# A nanobody against a bacterial MbtH-like domain-containing protein

Target, the MbtH-like domain-containing protein: MSDTSEETYLVVTSEEGRYSIWPEYKDIPWGWRAEGTKGTKQACLDHIEKVWTDMRPLSLQRHMDGESQQ

Starting nanobody, numbered sequentially along its chain: EVQLVESGGGLVQPGGSLTLSCAASGFTGRILYMAWYRQAPGKKRELVAGVNLFGPTEYMDSVKGRFTISRDNAKNSVYLQMNSLRAEDTAVYYCAARARVTSYLFSHYWGQGTLVTVSS

Structure prediction before any mutation:
Amino acid sequence: MSDTSEETYLVVTSEEGRYSIWPEYKDIPWGWRAEGTKGTKQACLDHIEKVWTDMRPLSLQRHMDGESQQ
Amino acid sequence: EVQLVESGGGLVQPGGSLTLSCAASGFTGRILYMAWYRQAPGKKRELVAGVNLFGPTEYMDSVKGRFTISRDNAKNSVYLQMNSLRAEDTAVYYCAARARVTSYLFSHYWGQGTLVTVSS
């Protein structure tokens, strides 16, 4: 049932560059936005861990809004 | 509370060497990635070198062959060996860390910075 306790989660991110997960059926809390990834709780957590081991640490620069050029 | 504490900055002549150290304290999660960034006056902050939890490293082109990043996972510390320093390496150097803080929360941390001045 789409109305059951089946647990689809979204990967969410904040302006400060934090990442977490959030139930799809609930409104995302103020200060957070959907990153675009969804799935089971564990799949979302595994995705975040992969992103956070990426050697390209560009997300902090983008969130600091000092990198508007390019 | 989690803190990143840098040390080892200072004044050095061109061609000289410095070792920067950064220790993470108060941490209960896993630090997935540690890095050094630098920012000179009037310039944007740039990645200098980074190291993954399992050891893969990355360097900006202008420091390859001169700088070496290393990490001590037991102490949650990262080091930057800087050799053959040039005037253009003058900047405030910042330690950074990306961590899984809890089962559900991932965050990043910055140190306060340490000044490196390369001048004759």
């Amino acid at each position: 049932m789409s109305d059951t306790s089946e647990e689809t989660y979204l990967v969410v991110t904040s302006e400060e560059g934090r990442y977490s997960i959030w139930p799809e059926y609930k409104d995302i809390p103020w200060g957070w936005r959907a990153e675009g990834t969804k799935g089971t709780k564990q799949a979302c957590l595994d995705h975040i861990e992969k992103v956070w081991t990426d050697m390209r640490p560009l997300s902090l620069q983008r969130h600091m809004d000092g990198e508007s050029q390019q | 509370e989690v803190q990143l504490v840098e040390s080892g900055g200072g004044l050095v002549q061109p061609g000289g060497s410095l070792t920067l150290s950064c220790a993470a304290s108060g941490f209960t999660g896993r630090i997935l990635y540690m890095a050094w960034y630098r920012q000179a006056p009037g310039k944007k902050r740039e990645l200098v070198a980074g190291v993954n939890l399992f050891g893969p490293t990355e360097y900006m082109d202008s420091v390859k062959g001169r700088f070496t990043i290393s990490r001590d996972n037991a102490k949650n510390s990262v080091y930057l060996q800087m050799n053959s320093l040039r005037a253009e390496d003058t900047a405030v150097y910042y330690c950074a860390a990306r961590a899984r803080v809890t089962s559900y929360l991932f965050s990043h941390y910055w140190g306060q910075g340490t000044l490196v001045t390369v001048s004759s």

All structures and binding effects described here were predicted by computation, not measured.

## CDR3 and its supporting loops

Round 1 introduced Y33F/Y104M, which was predicted to be neutral, so the starting design remained the baseline. In CDR1, Phe33 lay against the target's Met55 as tyrosine had. In CDR3, Met104 kept the backbone hydrogen bond to target Ser20 and the packing against Ile21, Lys41 and Leu45. Neither tyrosine hydroxyl seemed essential, nor did the hydrogen bond from binder His108 to the target's Glu16 backbone, which disappeared.

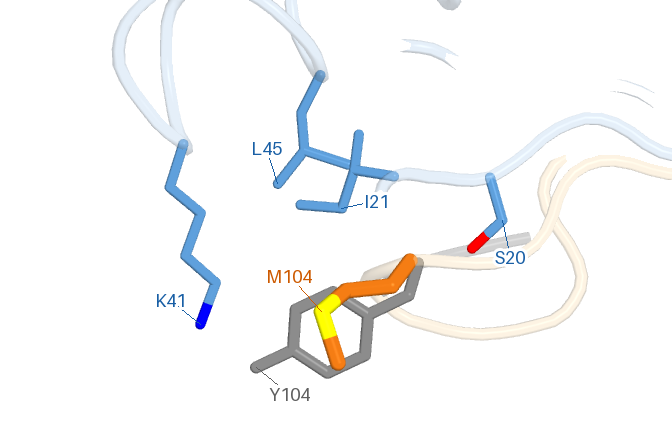
Y104M is shown with the old side chain in gray, the new one in orange, and target Ser20, Ile21, Lys41 and Leu45 in blue. These views use one predicted model apiece and draw its polar contacts as dashes; the text follows the consensus of the predictions, so the two can differ.

In round 2, Y104N/F106L made computed binding go down. The binder's Phe106 had paired its backbone with target Tyr19 and set its ring against Tyr19, Ile48, Glu49 and Trp52, bridging a strand and a helix. The variant could not be placed reliably. A small polar residue at 104 and the loss of the ring at 106 probably left less nonpolar surface to bury.

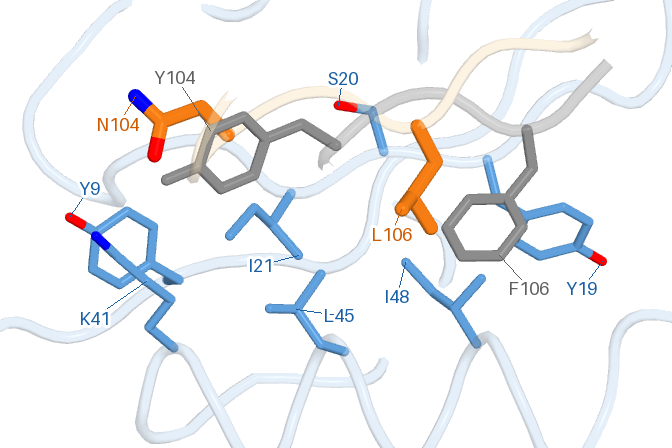
Y104N/F106L appears with target Tyr19, Ser20, Ile21, Lys41, Leu45 and Ile48.

R100I/S107L, in round 3, was expected to reduce affinity. In CDR3, Arg100 had formed a salt bridge with the target's Glu49, while Ser107 only grazed target Arg18 and Trp52. No dependable pose emerged. Isoleucine cannot pair with a carboxylate, which offers one explanation, although the added bulk at 107 may also have mattered.

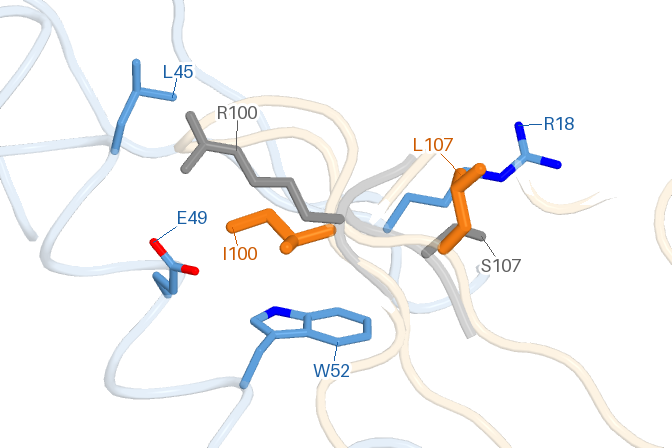
R100I/S107L is laid onto the baseline pose beside target Arg18, Glu49 and Trp52.

Round 4 combined L32S/E58W, and predicted affinity fell. Leu32 in CDR1 had rested on the target's Trp52 and Thr53, and Glu58 in CDR2 on its Met55. The new arrangement was uncertain. Serine may have been too small and polar to cover the helix, or tryptophan too large for the space beside the methionine.

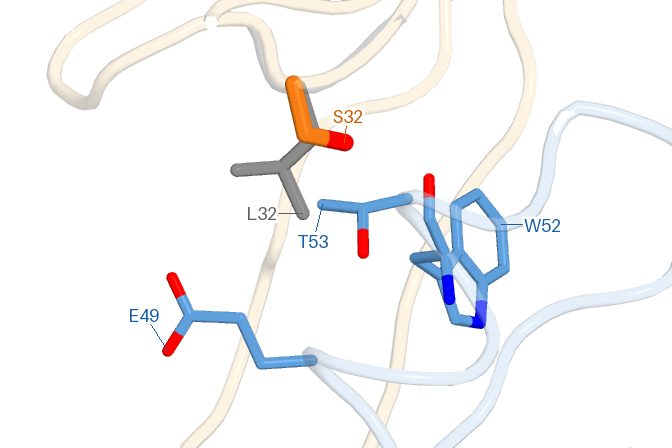
L32S is superimposed on the baseline pose near target Glu49, Trp52 and Thr53.

The single mutation F106I, in round 5, was predicted to destabilize the complex, leaving the starting design as the baseline. The variant had no reliable pose, but the effect could be assigned to this position. Isoleucine is hydrophobic too, so the site formed by target Tyr19, Ile48, Glu49 and Trp52 apparently favored the reach and flat face of an aromatic ring.

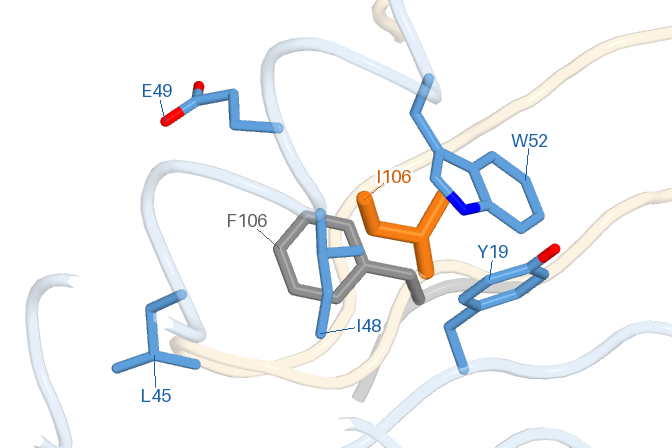
F106I is laid onto the baseline pose among target Tyr19, Leu45, Ile48, Glu49 and Trp52.

## The ends of CDR3

Round 6 tested H108P, and computed binding went up sharply, making this variant the baseline. The binder's His108 had hydrogen-bonded to the target's Glu16 backbone and touched Gly17 and Trp52. Pro108 gave up that bond and settled against target Gly17 and Arg18. Because proline restricts its own backbone, it may have held CDR3 in a shape suited to the target strand, a benefit that can outweigh a hydrogen bond.

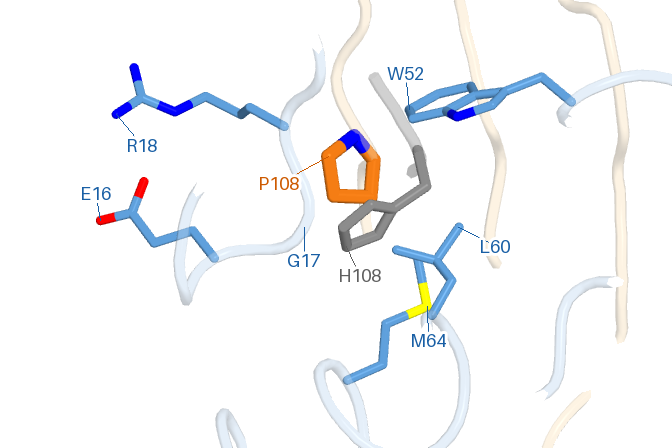
H108P is shown with target Glu16, Gly17, Arg18 and Trp52.

In round 7, G50N/R98E was predicted to be strongly deleterious. Arg98 in CDR3 had lain against the target's Trp52 and Pro57, while Gly50 in CDR2 just brushed its Met55. The variant's position could not be established. Glutamate both shortens the side chain and reverses its charge, plausibly making a poorer partner for tryptophan, and asparagine may have crowded the space left by glycine.

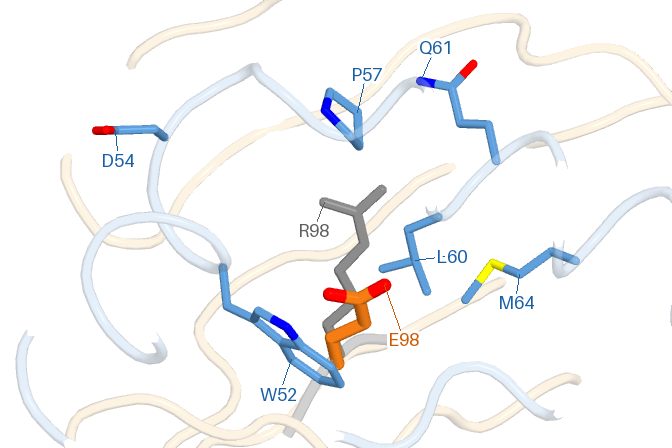
R98E is overlaid on the baseline pose near target Trp52, Asp54 and Pro57.

## Around the target's Trp52 and Met55

With Y33W/R100L in round 8, predicted affinity fell steeply. The binder's Tyr33 had contacted target Met55, and its Arg100 had paired with target Glu49. No trustworthy geometry was obtained. As in round 3, an aliphatic residue at 100 could not supply the salt bridge, though the larger ring at 33 may have shared responsibility.

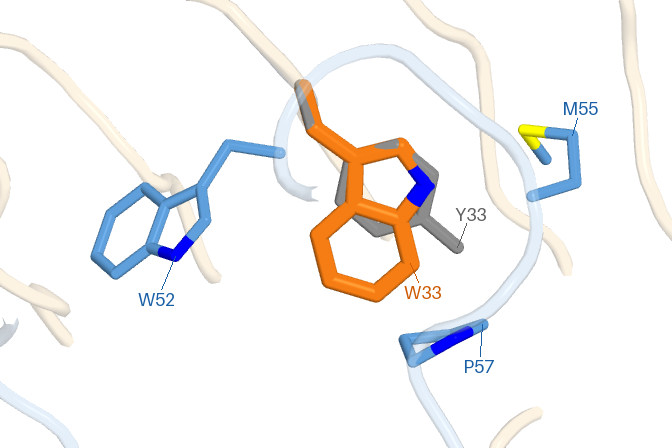
Y33W is laid onto the baseline pose beside target Trp52, Met55 and Pro57.

Round 9 brought E58R/F106L, which was expected to reduce affinity greatly. Binder Glu58 had touched target Met55, and binder Phe106 had nestled among target Tyr19, Leu45, Ile48, Glu49 and Trp52. The new contacts were unresolved. The result fitted the preference for a ring at 106 suggested by rounds 2 and 5, but the charge reversal at 58 could have added to the loss.

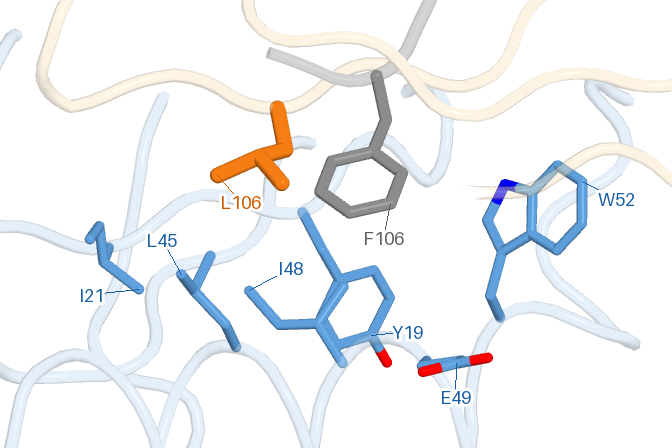
F106L appears among target Tyr19, Leu45, Ile48, Glu49 and Trp52.

L32Y/P56G, in round 10, was predicted to stabilize the complex and joined Pro108 in the baseline. The binder's Leu32 had by then been leaning on target Glu49. Tyr32 kept that contact, hydrogen-bonded to the same residue and also reached target Trp52. In CDR2, position 56 stayed at the fringe of target Met55. Either the added contacts or a more flexible CDR2 could have produced the gain.

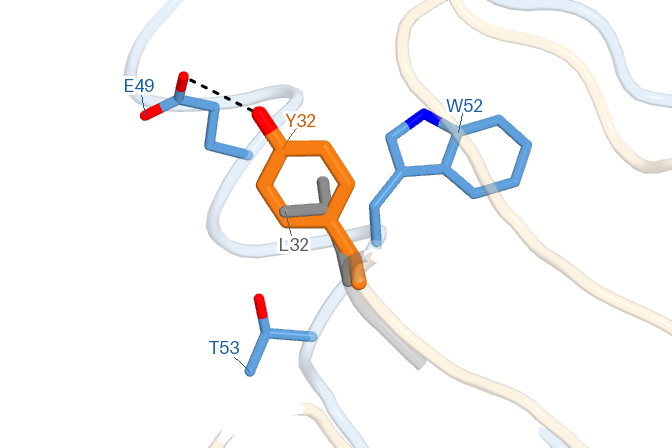
L32Y is shown beside target Glu49, Trp52 and Thr53.

## CDR3 along the target's strand and helix

Round 11 introduced T57E/P108E, and computed binding went down. Glu57 in CDR2 lost threonine's marginal contact with target Met55. The binder's Glu108 formed a main-chain hydrogen bond with target Gly17 but lacked proline's packing against Arg18 and Trp52, and neighboring binder Ser107 also lost its hold on that arginine. As with histidine, a hydrogen bond at 108 seemed a poor exchange for proline's shape, although T57E may have contributed.

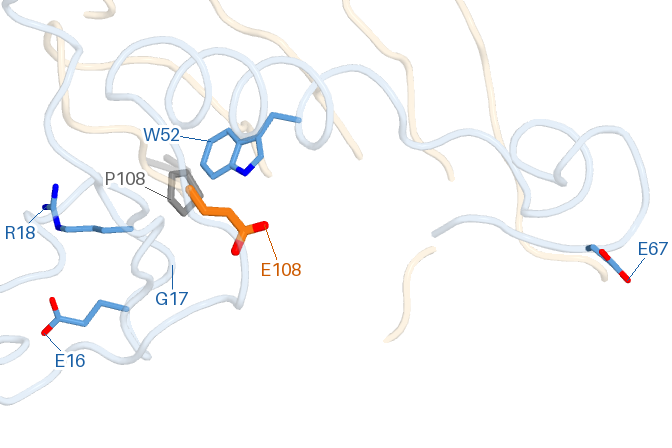
P108E is shown with target Glu16, Gly17, Arg18 and Trp52.

Predicted affinity was essentially unchanged by R100K/S103D in round 12, and the baseline was kept. The binder's Lys100 preserved the salt bridge to target Glu49, while its Asp103, like serine, scarcely reached target Leu45. This suggested that position 100 needed a positive charge more than arginine itself.

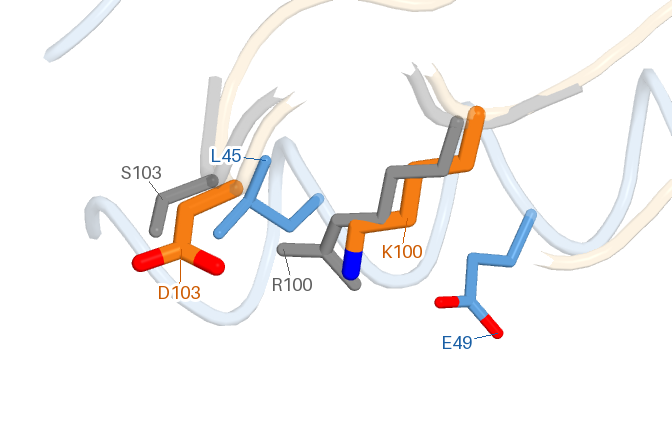
R100K/S103D appears beside target Leu45 and Glu49.

In round 13, S107F/P108H was predicted to destabilize the complex severely. Binder Ser107 had rested against target Arg18, and binder Pro108 against target Gly17, Arg18 and Trp52. The variant had no well-defined placement. Restoring histidine undid the mutation of round 6 and probably explained much of the loss, while a bulky residue at 107 may have fitted poorly.

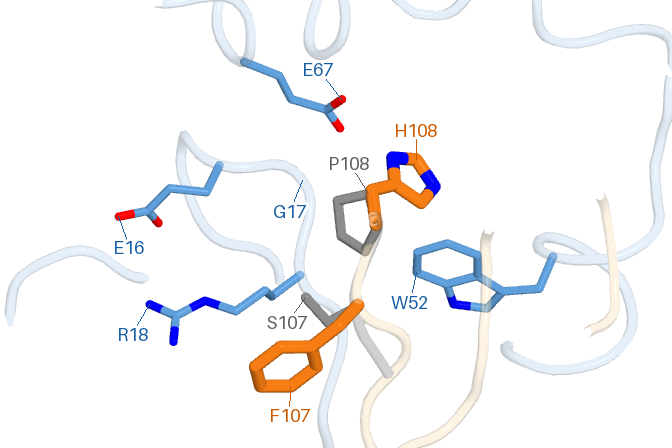
S107F/P108H is superimposed on the baseline pose near target Glu16, Gly17, Arg18 and Trp52.

Round 14 tested V51T/S107T, which was predicted to be neutral and was not carried forward. Position 51 in CDR2 still made no persistent contact, and binder Thr107 lay against target Arg18 as serine had. Elsewhere, binder Tyr32 and Leu53 gained packing against target Thr53, and the backbone of binder Ala99 hydrogen-bonded to target Trp52. These extra contacts brought no evident advantage.

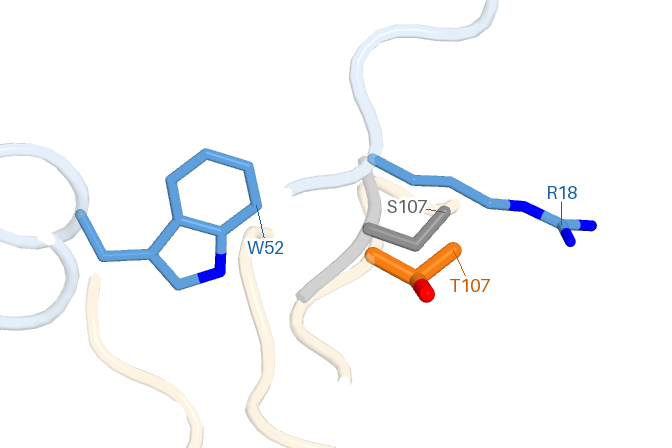
S107T is shown beside target Arg18 and Trp52.

## The loops facing the target helix

G29Y/Y32L, in round 15, was expected to enhance affinity and became the baseline. In CDR1, Tyr29 made no lasting target contact, like the glycine before it. Leu32 lost the hydrogen bond to target Glu49 but still covered Glu49 and Trp52. Binder Arg30 regained the salt bridge to Glu49 seen in the starting design, while binder Phe106 lost contact with target Leu45. Tyr29 may have reshaped CDR1, but the mutated residues' own contacts did not explain the gain.

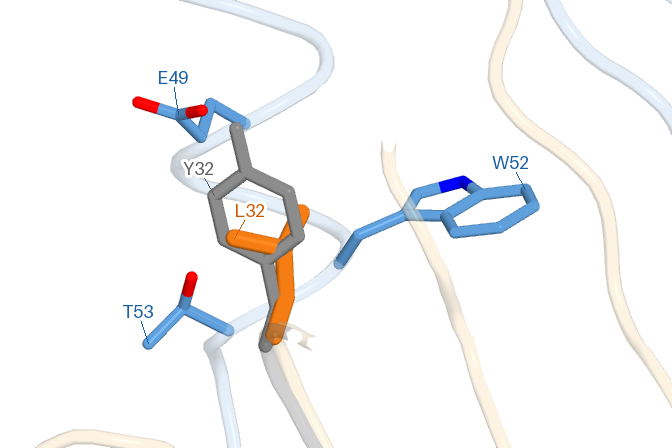
Y32L is shown with target Glu49, Trp52 and Thr53.

With N52M/E58M in round 16, computed binding went down markedly. Asn52 in CDR2 had hydrogen-bonded to the target's Thr53 backbone and packed against Thr53 and Met55. Met52 retained only the packing against Thr53, a residue that binder Phe54 no longer reached. Since binder Met58 still touched target Met55, the likelier cause was the loss of asparagine's amide, whose hydrogen bond methionine cannot reproduce.

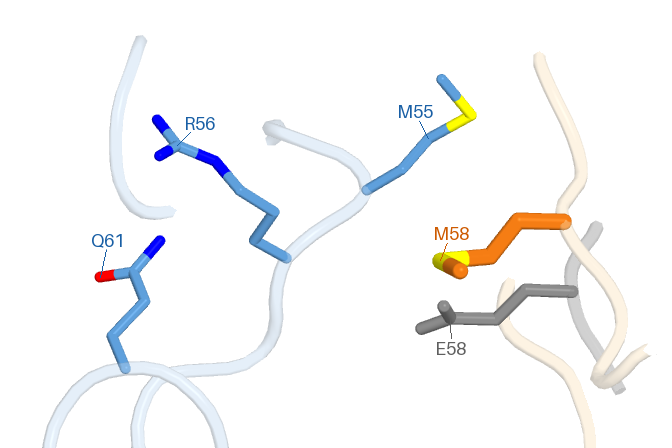
E58M appears beside target Met55, Arg56 and Gln61.

Round 17 combined R100T/Y104A, which was predicted to be highly deleterious and was set aside. Binder Arg100 had paired with target Glu49, and binder Tyr104 had covered target Lys41 and Leu45 while its backbone bonded to Ser20. The variant could not be positioned with confidence. Threonine lacks the charge and alanine the reach of tyrosine or methionine, so both mutations may have been costly.

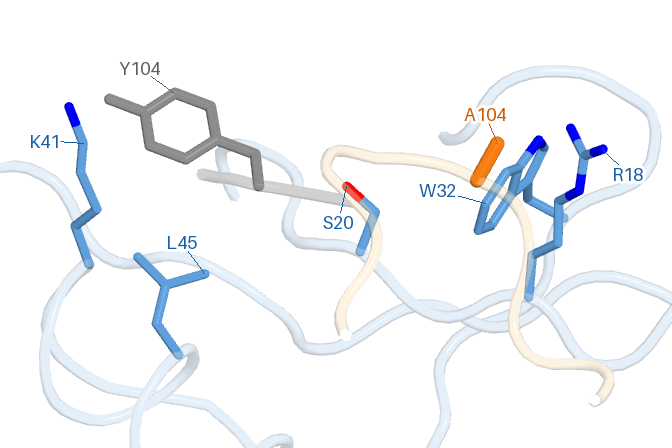
Y104A is laid onto the baseline pose near target Ser20, Lys41 and Leu45.

## The interface as a whole

The best design was the baseline from round 15. It differed from the start by G29Y/P56G/H108P, and its predicted affinity was far higher, with a confidently modelled interface.

Its sequence: EVQLVESGGGLVQPGGSLTLSCAASGFTYRILYMAWYRQAPGKKRELVAGVNLFGGTEYMDSVKGRFTISRDNAKNSVYLQMNSLRAEDTAVYYCAARARVTSYLFSPYWGQGTLVTVSS

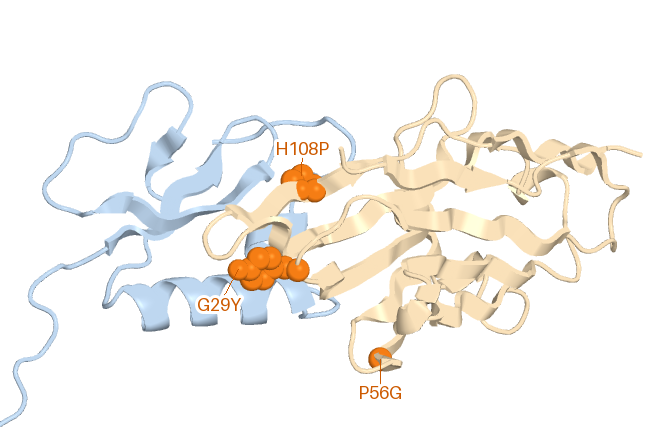
The whole complex is shown with the target in pale blue, the binder in pale orange and the side chains that differ from the start as orange spheres.

The predictions favored a CDR3 whose backbone bonded to the target's Tyr19 and Ser20, with phenylalanine at binder position 106 and proline at 108. These two preferences were the only ones isolated by single mutations. Paired mutations pointed to a large, mostly nonpolar side chain at 104, arginine or lysine at 100 opposite target Glu49, and arginine at 98 against target Trp52.

In the other binder loops, the predictions favored Asn52 at the target's Thr53 backbone, leucine or tyrosine at 32, and tyrosine or phenylalanine at 33 beside target Met55. The best design also had binder Arg30 paired with target Glu49 and kept Glu58, while its Tyr29 and Gly56 accompanied gains without being tested alone.

The predictions argued against aliphatic replacements at 106 and against giving up proline at 108. More tentatively, they disfavored removing the positive charge at 98 or 100, shrinking 32 or 104, losing the amide at 52, and adding a bulky side chain at 107.